# Reading a nanobody interface on an HhH-GPD protein

The surface this nanobody covers is a patch of helices and loops, mixing charged, polar and nonpolar side chains, on an HhH-GPD domain-containing protein from Glycine subgenus Soja. All structures and binding outcomes here are computed, and none is measured.

Target: MSLLALLQDDKLEQESPEPVLDGLVRTVLSQNTTEANSQKAFASLKSSFPSWEHVLCAESKDVENVIRCGGLAPTKASCIKNVLRCLRERRGELCLEYLRDLSIDEIKAEISLVPKW

Starting nanobody: QVQLVESGGGLVQAGGSLRLSCAASGFTFSDYSSWWYRQAPGKEREWVAAISSSGSEIWYADSVKGRFTISRDNAKNTVYLQMNSLKPEDTAVYYCNVDKYRGYGLRDSYWGQGTQVTVSA

Modelled complex:
């Protein structure tokens, strides 16, 4: 549901300035915290890791330390890494841009295969 | 002081195998994740495989999955890339990279000089 809600809120028919995967990670970081703190956590994550592959390959504790200002850092770090693992295993790349070209029904089918969130 | 030295490249016929090595010195290798990248002439550098510092996370680019195997031996400060079923499309300079998050937005990242792999048809 969170991925579908993100894609619907982002108006998939419209150009978006940021990648879909970035938006999904923002959504994870926004849970149970303020917008200001989630924005700081996301900025910290992007500045600390050069790519999502680096986040995937990092020790979970390092990801936790980077996002700590957003609260629930162990849970959020685990969630982010699980999403990245699932995407790598299913798609062979850490990219969700292909979702912009799918119909709503196709997106629903696609997200039914993502780990719980 | 910090050194990463790749070896094991060369010329091989399609379908053949090569094993690349990257020997590290001058830093605590076991703290770093290790990466292989490659760059074909006229193309952007692309990652090929990654292994976490402990070896618990291993990931491959889709184009090499099932054919290449990354491994590491922290006692020997070395990361390896076993390349099987080589194709002409695998022809590139292969680069070893190590990477460590140091905290407070700082990262250590070191690169080797590269080793040429050429796969003839």
């Amino acid at each position: 549901m969170s991925l579908l809600a993100l894609l619907q809120d982002d108006k998939l028919e419209q150009e978006s300035p940021e990648p879909v995967l970035d938006g999904l990670v923002r959504t994870v970081l926004s849970q149970n915290t303020t917008e200001a703190n989630s924005q700081k956590a996301f900025a910290s994550l992007k500045s600390s890791f050069p790519s999502w592959e680096h986040v995937l390959c990092a020790e979970s504790k390092d990801v936790e330390n980077v996002i700590r200002c957003g609260g629930l850092a162990p849970t959020k770090a685990s969630c982010i890494k699980n999403v990245l693992r699932c995407l790598r295993e299913r798609r062979g790349e850490l990219c969700l841009e292909y979702l912009r070209d799918l119909s709503i029904d196709e997106i629903k089918a696609e997200i039914s295969l993502v780990p719980k969130w | 002081q910090v050194q990463l030295v790749e070896s094991g490249g060369g010329l091989v016929q399609a379908g053949g195998s090569l094993r690349l090595s990257c020997a590290a010195s001058g830093f605590t290798f076991s703290d770093y994740s290790s990466w292989w990248y490659r760059q074909a002439p006229g193309k952007e550098r692309e990652w090929v495989a990654a292994i976490s510092s402990s070896g618990s996370e291993i990931w491959y680019a889709d184009s090499v999955k099932g054919r290449f195997t990354i491994s590491r031996d922290n006692a020997k400060n070395t990361v390896y890339l076993q390349m099987n079923s080589l194709k002409p499309e695998d022809t590139a300079v292969y680069y070893c990279n190590v990477d460590k998050y140091r905290g407070y937005g700082l990262r250590d990242s070191y690169w080797g000089q590269g080793t040429q792999v050429t796969v003839s048809a």

Numbering is sequential along each chain, with no antibody scheme. Every replacement is made in the nanobody, and each round is compared with the template, the best design so far.

## Round 1

What follows from W to F at position 35 (CDR1) and S to G at position 54 (CDR2)? W35 rests on target E53, H54 and C57, while S54 grazes target E59.

Result: Predicted binding is far weaker, and no reliable complex emerges. The smaller ring may cover too little surface, though glycine could also loosen CDR2.

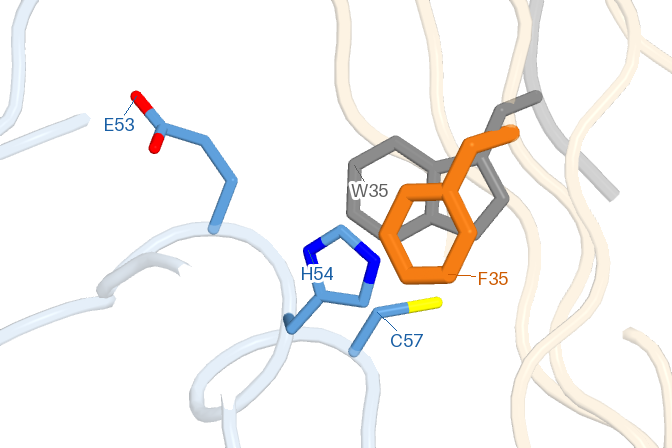
W to F at position 35 beside target E53, H54 and C57, with the old side chain gray, the new one orange and target residues blue. Each close-up shows one of several predicted models, with close polar atoms joined by dashes; only those that persist from model to model count as bonds in the text.

## Round 2

How do S to P at position 54 and Y to R at position 101 (CDR3) fare? S54 brushes target E59, and Y101 lies against target S48, D62 and V66.

Result: The variant is far inferior by the score and cannot be placed with confidence. Proline may distort the loop, or arginine may suit this partly nonpolar spot poorly.

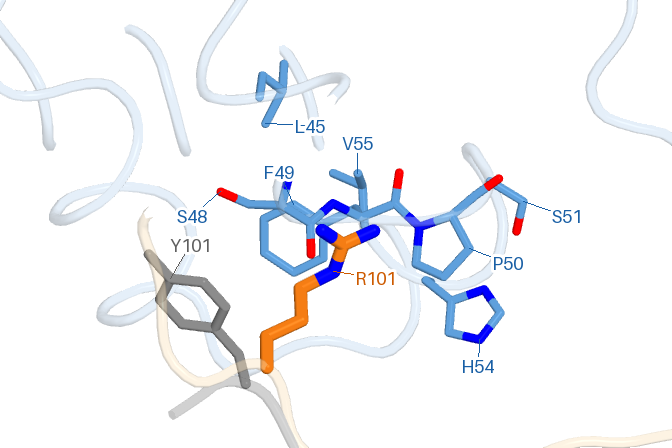
Y to R at position 101, overlaid on the template's pose, near target S48, F49, P50 and H54.

## Round 3

What if W to F at position 35 comes with I to V at position 51 (CDR2)? W35 covers target E53, H54 and C57, and I51 just reaches that cysteine.

Result: The pair is expected to reduce affinity sharply, again leaving the pose uncertain. Two setbacks sharing F35 suggest that the larger ring matters, although neither isolates it.

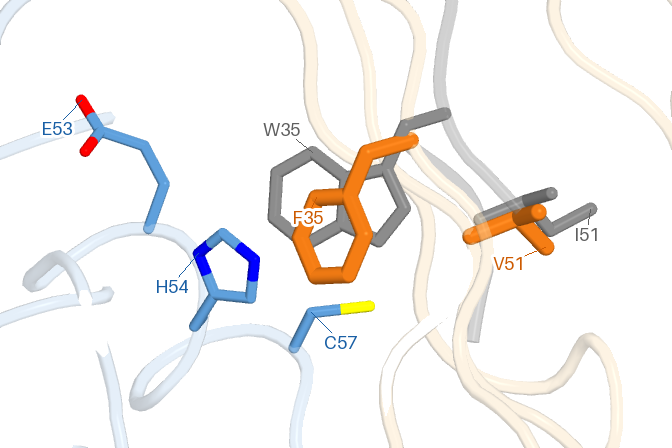
W to F at position 35 and I to V at position 51, with target E53, H54 and C57.

## Round 4

What comes of Y to L at position 101 and R to N at position 107 (CDR3)? Y101 meets target S48, D62 and V66. R107 lies along target S48, F49 and P50, hydrogen-bonding to the S48 backbone.

Result: Predicted binding is about unchanged, and the template stays. L101 touches target S48, F49 and D62, while N107 has no lasting contact. Added packing on target C57 by nanobody A50, E57 and W59 may compensate.

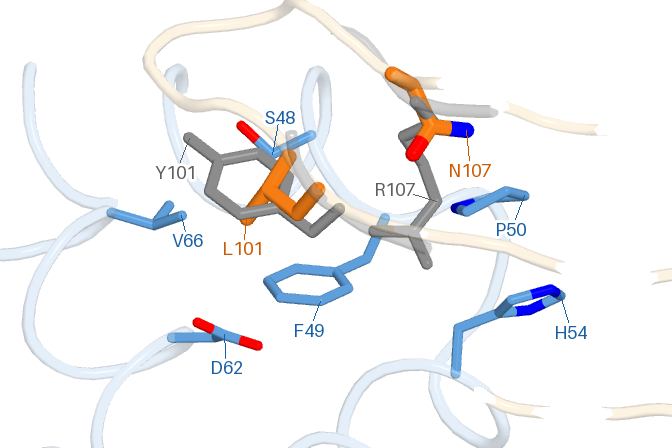
Y to L at position 101 and R to N at position 107, with target S48, F49, P50 and D62.

## Round 5

What happens with E to F at position 57 (CDR2) and D to Y at position 99 (CDR3)? E57 forms salt bridges with target K81 and R85, and D99 sits against target H54.

Result: Predicted binding is much weaker, with no dependable pose. Phenylalanine cannot form those salt bridges, a plausible cause, though tyrosine might also crowd position 99.

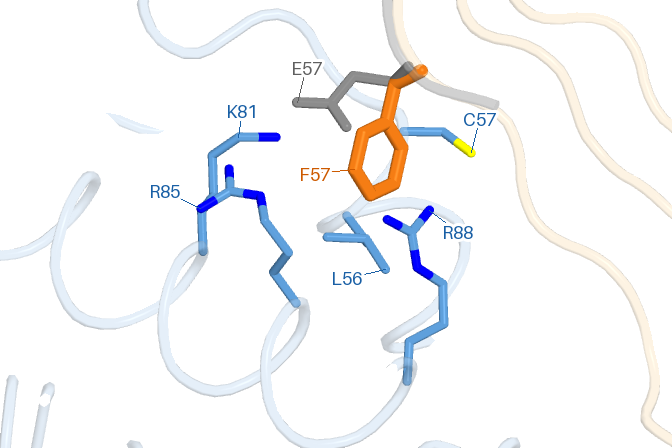
E to F at position 57, with target C57, K81, R85 and R88.

## Round 6

What is the effect of D to E at position 99 and L to Y at position 106 (CDR3)? D99 contacts target H54, whereas L106 has no stable partner.

Result: The variant is far superior by the score and becomes the template. E99 only skims target P50 and H54, and Y106 skims target S48, which hardly explains the gain. The binder may sit differently: its A50 now meets target C57, and its S52 trades that cysteine for a hydrogen bond to target E59.

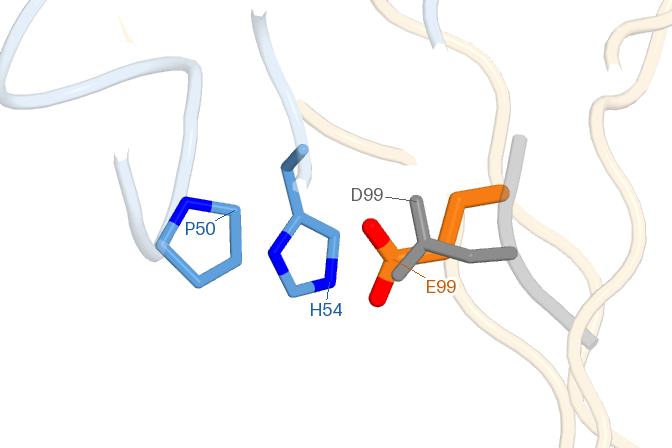
D to E at position 99, with target P50 and H54.

## Round 7

Where do S to A at position 34 (CDR1) and E to N at position 99 lead? S34 makes no regular contact, and E99 brushes target P50 and H54.

Result: The two designs are roughly level by the score, so the template stands. A34 stays out of contact, N99 grazes target H54, and nanobody Y101 gains a hydrogen bond to that histidine. A negative charge at position 99 appears dispensable.

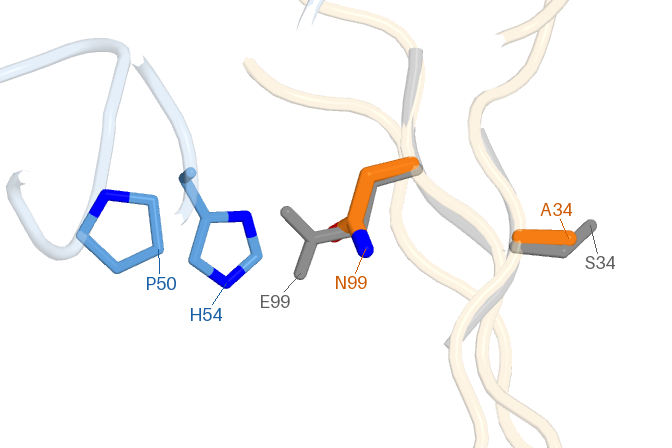
E to N at position 99 and S to A at position 34, with target P50 and H54.

## Round 8

How does the design respond to E to D at position 99 and Y to F at position 101? E99 skims target P50 and H54, while Y101 now rests on target F49 and A58.

Result: The replacements are expected to reduce affinity greatly. D99 grazes target H54, and F101 lies against target S48, F49, D62 and V66. Nanobody S56 loses its hydrogen bond to target E59, so changes in CDR3 may unsettle CDR2.

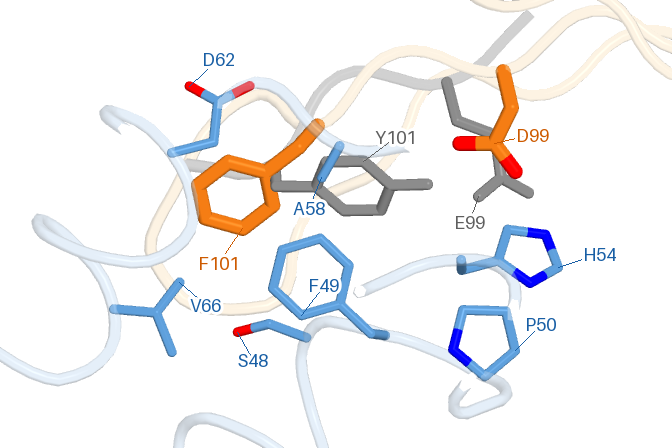
Y to F at position 101 and E to D at position 99, with target S48, F49, H54, D62 and V66.

## Round 9

What do G to S at position 55 (CDR2) and E to N at position 99 bring? G55 lightly touches target E59, as E99 does target P50 and H54.

Result: Predicted binding is stronger, and this becomes the template. Both new residues make only faint contact, but nanobody Y101 hydrogen-bonds to target H54 and nanobody Y104 settles on target S44. Since round 7 brings no gain with N99, S55 may be helping by steadying CDR2, though it is never tested alone.

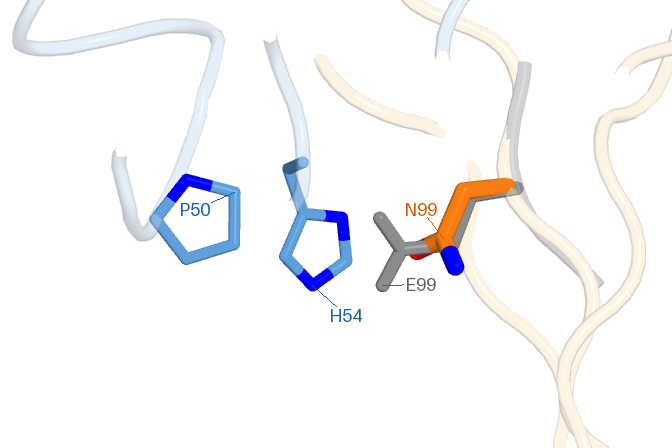
E to N at position 99, with target P50 and H54.

## Round 10

What about E to Q at position 57 and Y to F at position 104 (CDR3)? E57 touches target C57 and pairs with target K81 and R85. Y104 rests on target S44 and C69, with backbone hydrogen bonds to target S44 and S48.

Result: The variant is much inferior by the score. Q57 keeps only target C57, and F104 only the bond to target S44. Glutamine preserves size while removing charge, so the lost salt bridges are a likely contributor, consistent with round 5.

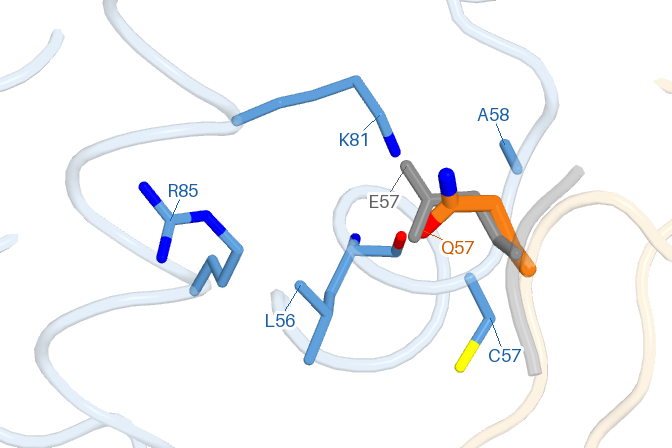
E to Q at position 57, with target C57, K81 and R85.

## Round 11

How do S to K at position 54 and Y to S at position 101 compare? S54 hydrogen-bonds to target E59. Y101 lies against target F49, H54 and A58, hydrogen-bonding to the histidine.

Result: Expected affinity is about the same, and the template is retained. K54 keeps a backbone bond to target E59, and S101 bonds to the target's S48 backbone. Nanobody S53 releases target E59 while S55 and S56 gain backbone bonds to it, which may even things out.

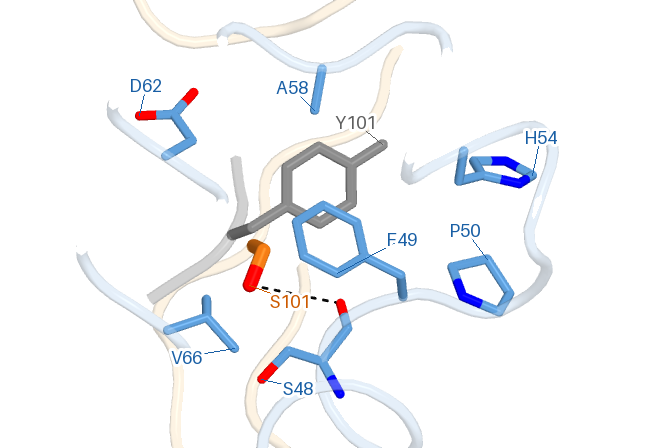
Y to S at position 101, with target S48, F49, H54 and A58.

## Round 12

What follows S to R at position 56 (CDR2) and N to T at position 99? S56 hydrogen-bonds to target E59, and N99 grazes target H54.

Result: Predicted binding is weaker. T99 packs against target H54, but R56 scarcely reaches target E59, and nanobody S53 loses its bonds there too. Despite its opposite charge, arginine may be too long for this spot.

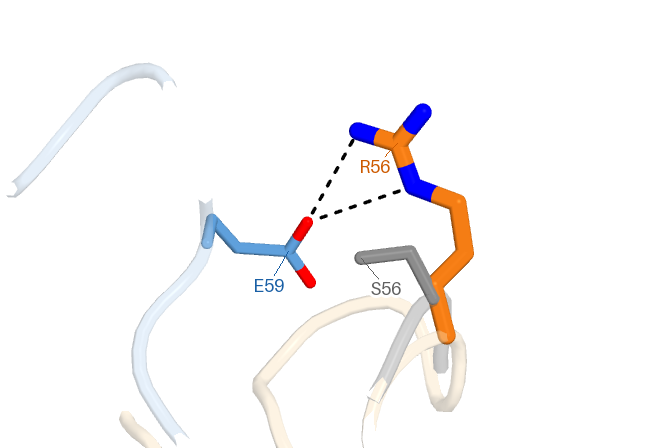
S to R at position 56, with target E59.

## Round 13

What results from S to D at position 53 (CDR2) and G to L at position 105 (CDR3)? S53 hydrogen-bonds to target E59, and G105 makes backbone bonds to target S47 and S48.

Result: The pair is expected to reduce affinity substantially. D53 gains a salt bridge to target K61 but sits near the like charges of target E59 and D62. L105 shifts to target S44. Repulsion and a displaced CDR3 backbone could both contribute.

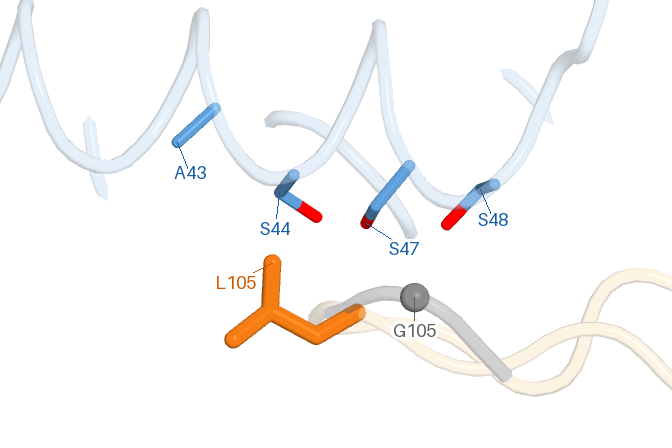
G to L at position 105, with target S44, S47 and S48.

## Round 14

What happens with Y to F at position 101 and Y to N at position 104? Y101 contacts target F49, H54 and A58, while Y104 engages target S44, S48 and C69.

Result: The variant is inferior by the score. F101 touches target S48, F49 and H54 without a hydrogen bond, and N104 keeps only a backbone bond to target S44. Lost packing at 104 may matter more, since round 11 tolerates losing the bond to target H54.

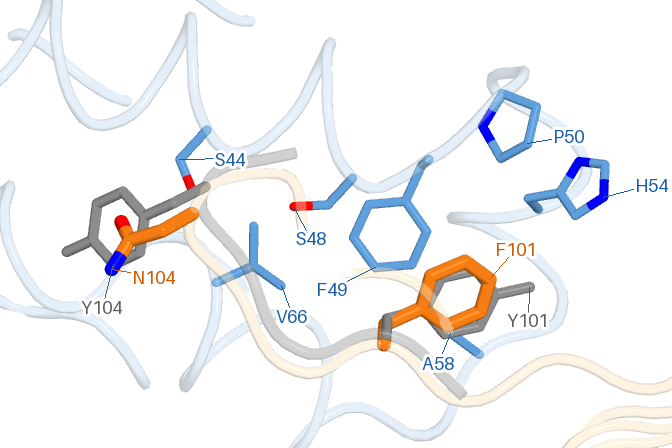
Y to F at position 101 and Y to N at position 104, with target S44, S48, F49 and H54.

## Round 15

How does S to Y at both positions 52 and 53 (CDR2) turn out? Each serine hydrogen-bonds to target E59.

Result: Predicted binding is far weaker, and no convincing complex forms. Tyrosine retains a hydroxyl, but two large rings probably cannot fit where the serines sit.

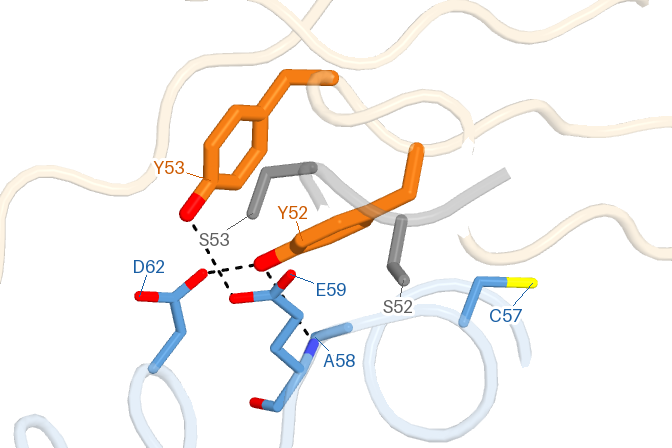
S to Y at positions 52 and 53, with target C57, A58, E59 and D62.

## Round 16

What is the effect of W to F at position 59 (CDR2) and Y to F at position 106? W59 spans target L56, C57, R85, R88 and E89, while Y106 brushes target S48.

Result: The variant is far inferior by the score. F106 still brushes target S48, but F59 no longer reaches target R85 or E89, and nanobody W47 and A50 lose their packing. The smaller ring at 59 is the likelier cause.

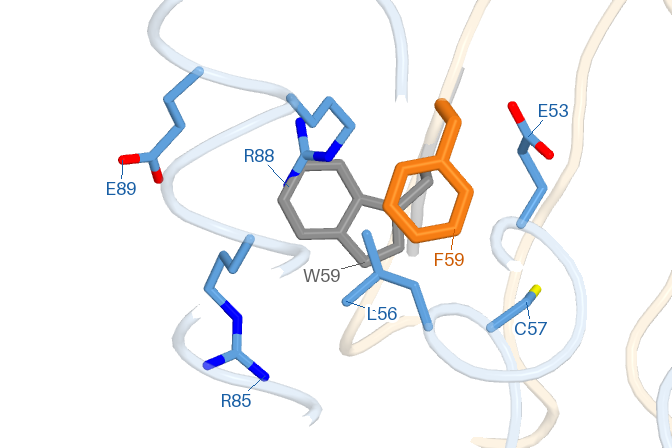
W to F at position 59, with target L56, C57, R85, R88 and E89.

## Round 17

What comes of N to S at position 99 and Y to L at position 106? N99 skims target H54, and Y106 skims target S48.

Result: The replacements are expected to reduce affinity. S99 still grazes target H54, while L106 has no lasting contact. Such small differences explain little, though with round 6 they hint that tyrosine at 106 supports the loop.

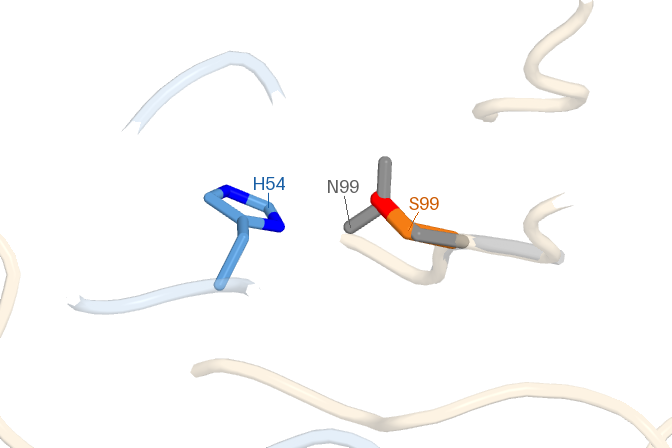
N to S at position 99, with target H54.

## What this target wants from a binder

The best design comes from round 9, carrying G to S at position 55, D to N at position 99 and L to Y at position 106. Its predicted binding is far stronger than the starting nanobody's, and its modelled interface is confident.

Final nanobody: QVQLVESGGGLVQAGGSLRLSCAASGFTFSDYSSWWYRQAPGKEREWVAAISSSSSEIWYADSVKGRFTISRDNAKNTVYLQMNSLKPEDTAVYYCNVNKYRGYGYRDSYWGQGTQVTVSA

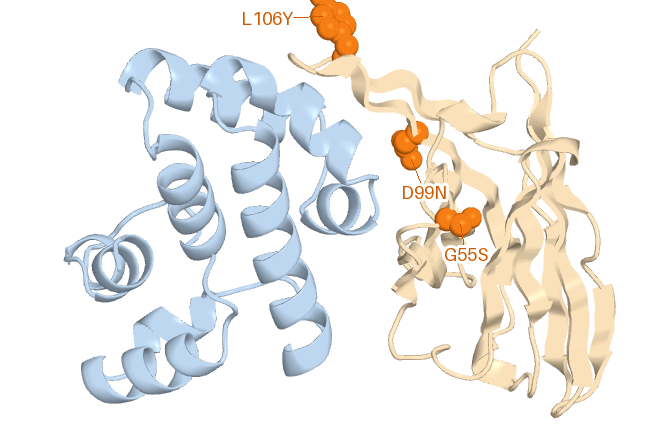
The whole final complex, with the target pale blue, the nanobody pale orange and side chains that differ from the start as orange spheres.

Because replacements come in pairs, single-position lessons are inferences. The predictions favor broad tryptophan rings at nanobody positions 35 and 59, covering the target around C57, and a negative charge at position 57 facing target K81 and R85. They favor small hydrogen-bonding side chains at positions 52, 53 and 56 around target E59.

In CDR3, they favor tyrosine at 104 and glycine at 105 against the target's S44 to S48 stretch, with tyrosine at 106 and asparagine or glutamate at 99. Position 101 is more permissive, accepting leucine or serine in the pairs tried, although both phenylalanine variants score lower.

The predictions argue against shrinking either tryptophan, neutralizing position 57, crowding the CDR2 serines with rings, or placing an acidic side chain beside target E59.